The target is a transcriptional repressor from Verrucomicrobiae.

Target sequence: MSEDCKQTLSELVDRCRTGGMRRTQALESVLRLLLESDHPLTAGVIAESPGLKGHCDPATVYRLLLRLEEHGILRRLGLRDRAAHYTIRHSHTHDDYIVCTRCGSIEELEMDCPVEALEAEIAKKSGFTQLDHELEFFGVCPSCAGAEG

Starting minibinder sequence: QYSIRVRVRRRARGRSRAELRRFAALLESSEELRRMAIRMMRESYRRGLGDLDFDPLRLSEEEAEARMRVAARVGDRGLVEARVEIR

All structures and outcomes in this ranked series of variants were computed, so they reflect predictions rather than measured affinities.

Trial 1 introduced R10→Y in the binder's first strand, and the modelled interaction became much stronger. The starting design could not be placed on the target with confidence, so the arginine had no reliable contacts for comparison. The tyrosine lay against target residues E119, L131, D132 and H133 and formed a hydrogen bond to E119. A flat ring with a polar tip probably suited this mixture of hydrophobic and polar surface. The variant became the parent sequence, the best design so far and the basis for further mutation.

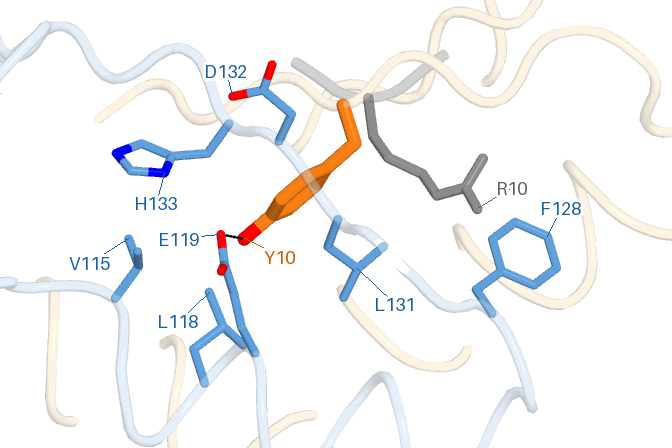
R10→Y, with the old side chain in gray, the new one in orange and target residues, including E119, L131, D132 and H133, in blue. Only one of the repeated predictions is pictured each time, with dashes for its possible hydrogen bonds; a bond that most other predictions lack is treated as absent in the text.

In trial 2, Y10→N had a large negative predicted effect. The asparagine gave up the tyrosine's contacts and touched target F128 instead, and the binder shifted. Its backbone hydrogen bond to target F138 passed from binder R5 to S3, and the one to target E136 passed from binder R7 to R5. This slippage suggested that the tyrosine had held the strand in register, which a small amide could not do. The parent sequence kept Y10.

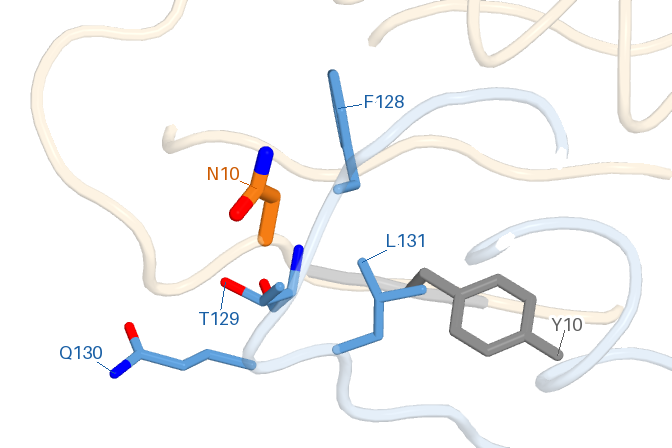
Y10→N near target F128, T129, Q130 and L131, with the old binder laid onto the new pose.

Trial 3 placed E32→V in the binder's second helix and made it far less likely to bind, by the model. Valine met the same target residues as glutamate, A117, L118 and E121, so the local contacts did not explain the drop. Elsewhere, binder Y10 lost its hydrogen bond to target E119, and binder I4 and F23 parted from target F137 and S126, respectively, although some new packing appeared. Valine branches close to the backbone and is poorly suited to helices, so it may have disturbed this one. E32 was retained.

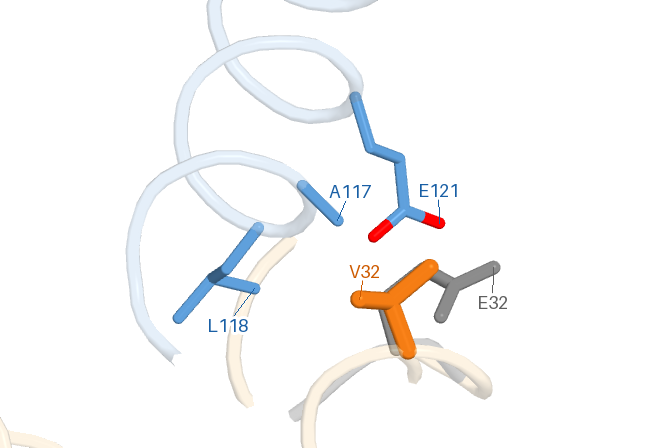
E32→V beside target A117, L118 and E121.

The loop mutation R77→Q, in trial 4, left the modelled interaction about the same. Both arginine and glutamine rested against target E70. The arginine had formed no salt bridge there, which may be why its charge was dispensable. The parent sequence was unchanged.

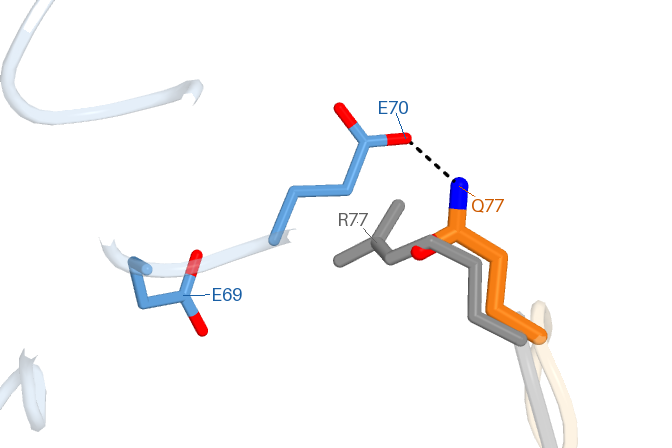
R77→Q with target E69 and E70.

Trial 5 tested F23→L in the binder's first helix, with a neutral predicted effect. Phenylalanine had touched target I122, S126, F128 and L131, whereas leucine reached only I122 and F128. A smaller hydrophobic side chain apparently covered enough of this largely nonpolar patch, but it offered no advantage and was not carried forward.

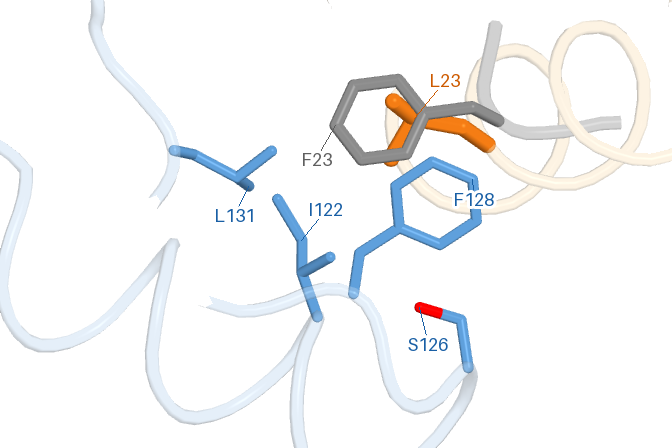
F23→L among target I122, S126, F128 and L131.

With F23→Y in trial 6, the modelled interaction got weaker. Of the phenylalanine's partners, tyrosine kept only target F128. Binder L27 and S44 also lost their respective contacts with target L118 and F137, and binder Y10 lost its hydrogen bond, despite added packing along the binder's first strand. The extra hydroxyl was plausibly hard to accommodate, since it lengthens the side chain and is costly to bury without a polar partner. F23 stayed.

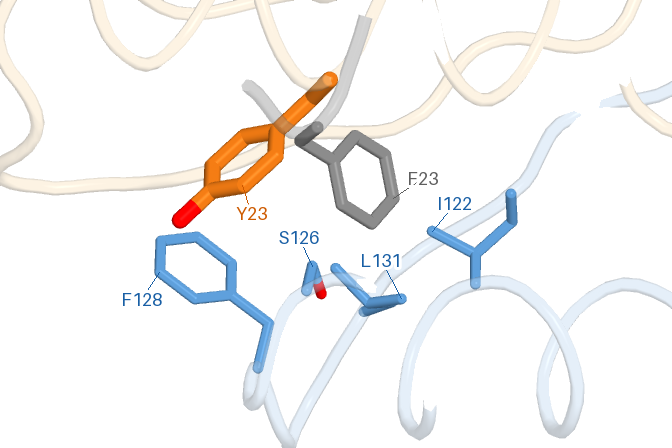
F23→Y among target I122, S126, F128 and L131.

Trial 7 made the mutation S44→L in the second helix, and the predicted effect was positive. Serine had touched only target F137, while leucine extended to I98 and L109 as well. These target residues form a hydrophobic cluster, which a larger nonpolar side chain probably shielded from water more fully. Binder R7 gained packing against target E136, while binder I4, M40 and E43 lost contact with target F137, L135 and M111, respectively. L44 joined Y10 in the parent sequence.

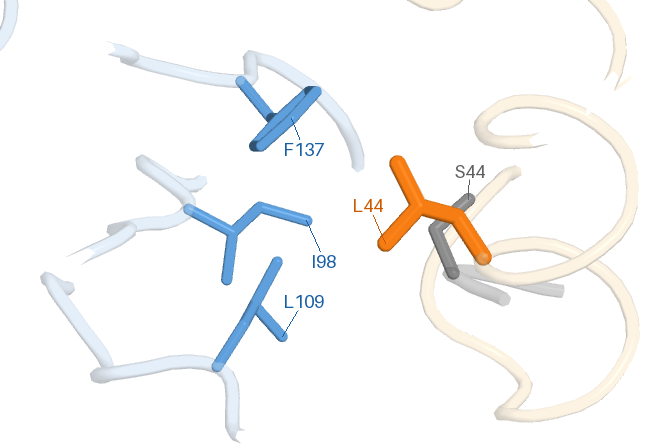
S44→L facing target I98, L109 and F137.

In trial 8, V8→A in the first strand left the design less likely to bind, by the model. Valine had sat against target L135, but alanine only grazed L135 and E134. Binder F23 and L27 also drew away from target S126 and L118, respectively. Trimming the side chain may have loosened the packing between the binder's strand and first helix, and alanine is also less inclined than valine to form a strand. The mutation was set aside.

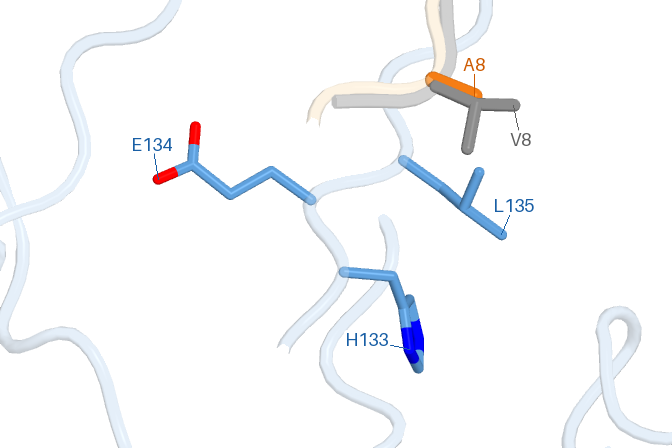
V8→A alongside target H133, E134 and L135.

Trial 9 put G50→I into the loop after the second helix, and the modelled interaction grew stronger. Glycine had made only glancing contact with target V140, whereas isoleucine settled against target I98 and G139. The loop's contacts rearranged around it: binder L49 left target I98, and binder D51 took over its backbone hydrogen bond to target V140. Binder D51 and Y2 both gained contact with target A145. The benefit may have come from better coverage of the hydrophobic cluster, from the reseated loop, or from both. I50 was added to the parent sequence.

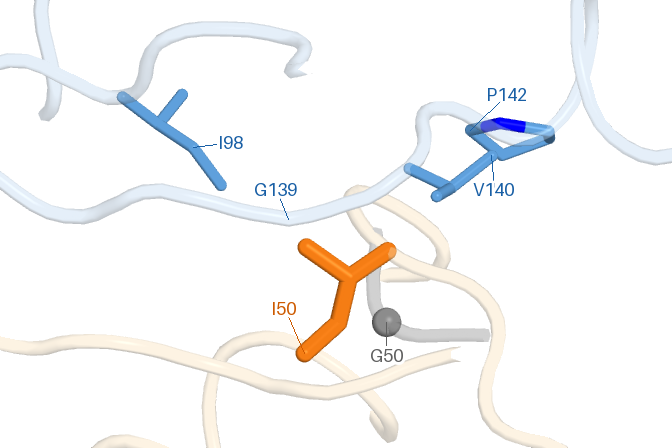
G50→I with target I98, G139, V140 and P142.

For I4→F in the first strand, tested in trial 10, the predicted effect was negligible. Isoleucine had just brushed target F138, and phenylalanine leaned on target F137 instead. Other binder side chains already engaged F137, so another ring may have had little to add. The parent sequence kept I4.

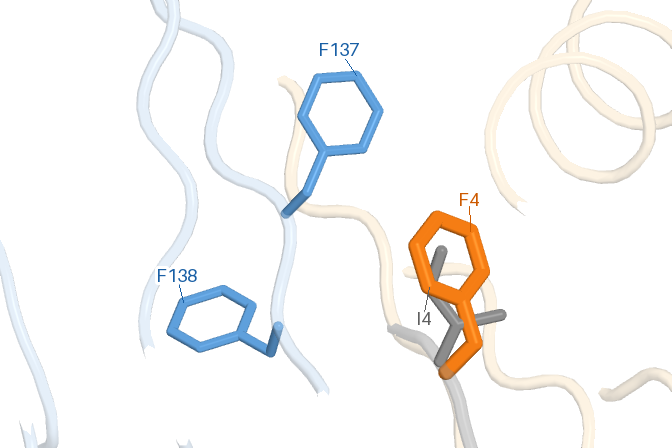
I4→F next to target F137 and F138.

Trial 11 reversed a charge in the first helix with E19→K, and the design was about as likely to bind as before, by the model. Lysine lay against target F128, which glutamate had scarcely reached. Neither formed a salt bridge with the target, consistent with a position where the sign of the charge mattered little. The mutation was not kept.

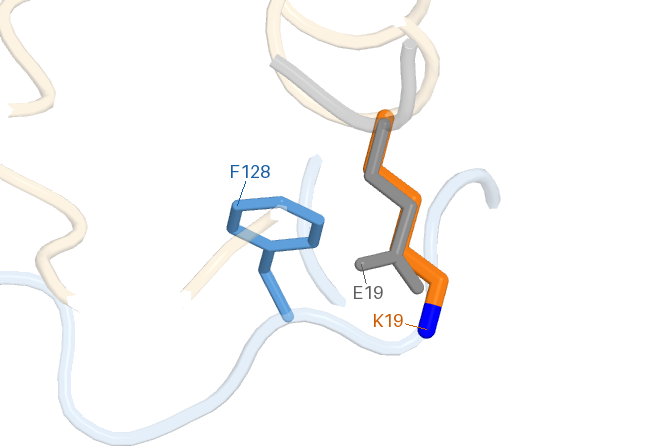
E19→K near target F128.

In trial 12, E32→F made no appreciable difference to the modelled interaction. The ring contacted target A117, L118 and E121, as glutamate had. Position 32 therefore seemed not to need a negative charge, and the earlier result with valine more probably reflected shape or helix preference. Binder Y10 again lost its hydrogen bond to target E119, this time without a penalty, which suggested that the bond was not essential. E32 remained in the parent sequence.

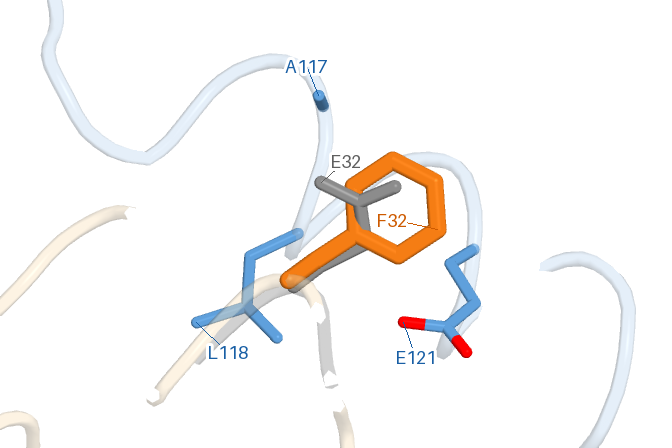
E32→F beside target A117, L118 and E121.

Trial 13 brought R9→K to the first strand, and its predicted effect was neutral. Both residues made the same hydrogen bond from their backbone to that of target E134. Such pairing does not directly involve the side chain, which probably explained why a similar long, basic residue served equally well. R9 was retained.

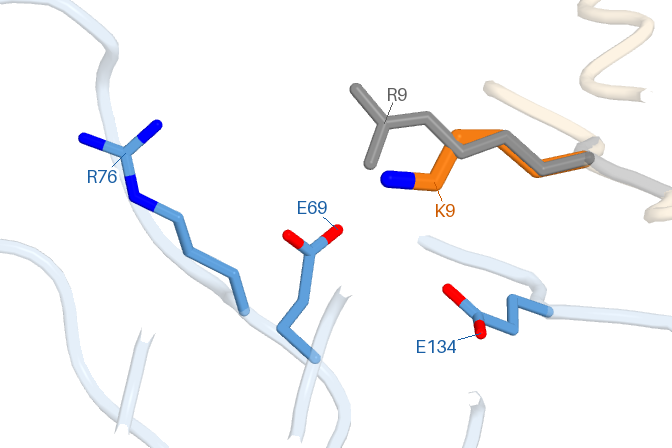
R9→K with target E69, R76 and E134.

After F23→V in trial 14, the modelled interaction held roughly steady. Valine kept the contact with target F128 but not those with I122 and L131. Binder E32 also lost touch with target E121, and binder R39 lost its hydrogen bond to the backbone of target P114. The shrinking contacts did not explain the unchanged outcome. Taken with leucine and tyrosine, the result suggested that this site tolerated a smaller nonpolar side chain better than an added hydroxyl. The parent sequence kept F23.

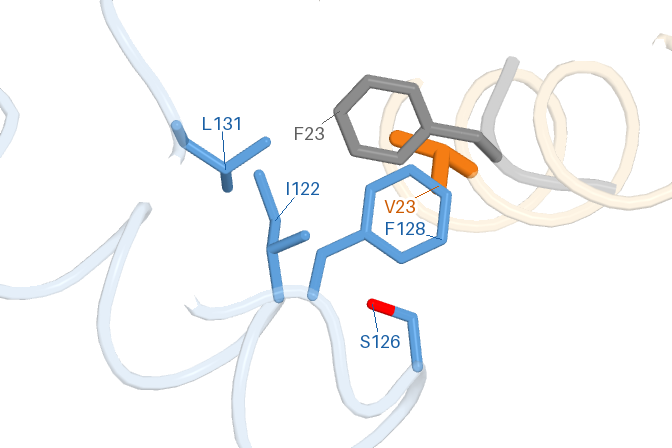
F23→V among target I122, S126, F128 and L131.

Trial 15 tested Y2→V near the binder's amino terminus and left the likelihood of binding about the same, by the model. Tyrosine had touched target R102, V140, A145 and E148, with a hydrogen bond to E148, while valine touched only V140. Contacts near chain ends are often mobile and exposed to water, so these may have contributed little. The mutation was not adopted.

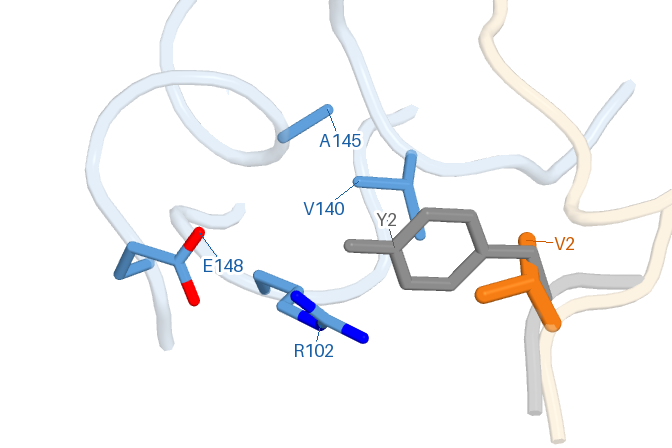
Y2→V with target R102, V140, A145 and E148.

Trial 16 repeated F23→L, now in the presence of binder L44 and I50, and the predicted effect was again neutral. Leucine preserved the contacts with target I122 and F128 and gave up L131. Tolerance of the smaller side chain thus held in both backgrounds, and the parent sequence stayed as it was.

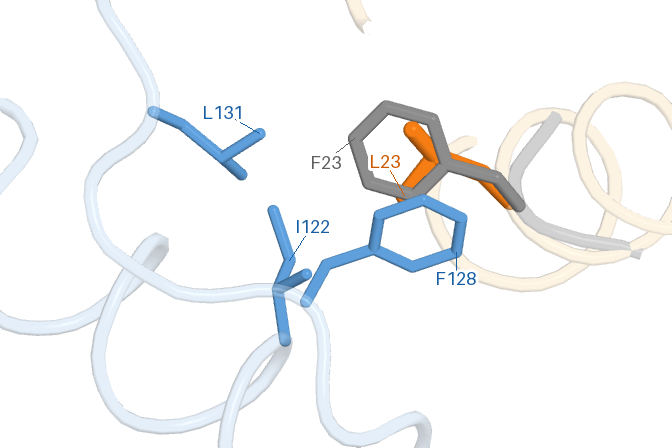
F23→L beside target I122, F128 and L131.

In trial 17, R77→K left the modelled interaction essentially unchanged. Lysine remained against target E70 and added a salt bridge to it. An exposed ion pair often recovers little more than the cost of displacing water from its charges, which would fit the similar outcomes for arginine, glutamine and lysine here. The mutation was not carried forward.

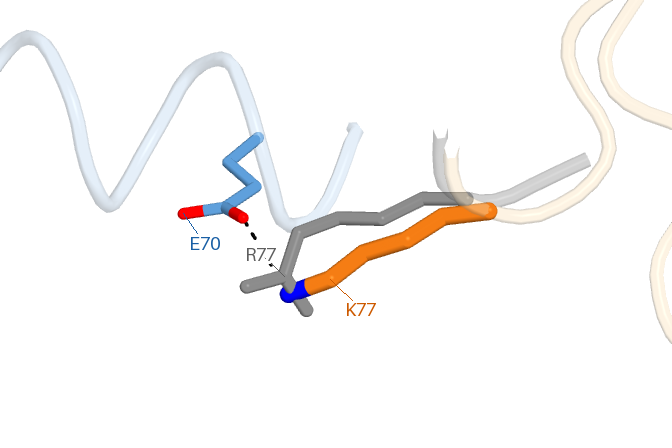
R77→K next to target E70.

The best design overall was the parent sequence established in trial 9, carrying R10→Y, S44→L and G50→I. By the model, it was far more likely to bind than the starting design, and its interface was predicted with confidence.

Final minibinder sequence: QYSIRVRVRYRARGRSRAELRRFAALLESSEELRRMAIRMMRELYRRGLIDLDFDPLRLSEEEAEARMRVAARVGDRGLVEARVEIR

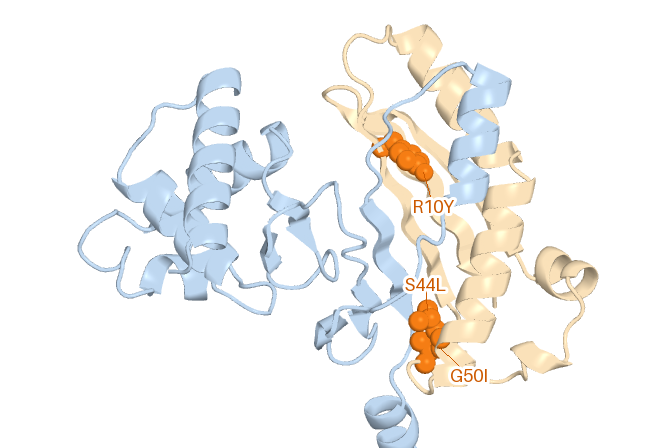
The whole final complex, with the target in pale blue, the binder in pale orange and the side chains that differ from the start as orange spheres.

For this target, the predictions favored a binder that paired a strand with the target's own and packed side chains around the junction. Binder R5, R7 and R9 made backbone hydrogen bonds to target F138, E136 and E134, respectively, and binder D51 did likewise with target V140. The strongest preference was for tyrosine at binder position 10, against target E119, I122, L131, D132 and H133. Nonpolar bulk was also favored: valine at binder position 8 near target L135, leucine at 44 against target I98, L109 and F137, and isoleucine at 50 against target I98 and G139. Binder position 23 accepted phenylalanine, leucine or valine, and position 32 accepted glutamate or phenylalanine.

On the binder, the predictions disfavored arginine or asparagine at position 10, alanine at 8, tyrosine at 23 and valine in the helix at 32, and they ranked the small residues at 44 and 50 below their hydrophobic replacements. The mutations tried at binder positions 2, 4, 9, 19 and 77 made little predicted difference, even when they added packing or a salt bridge.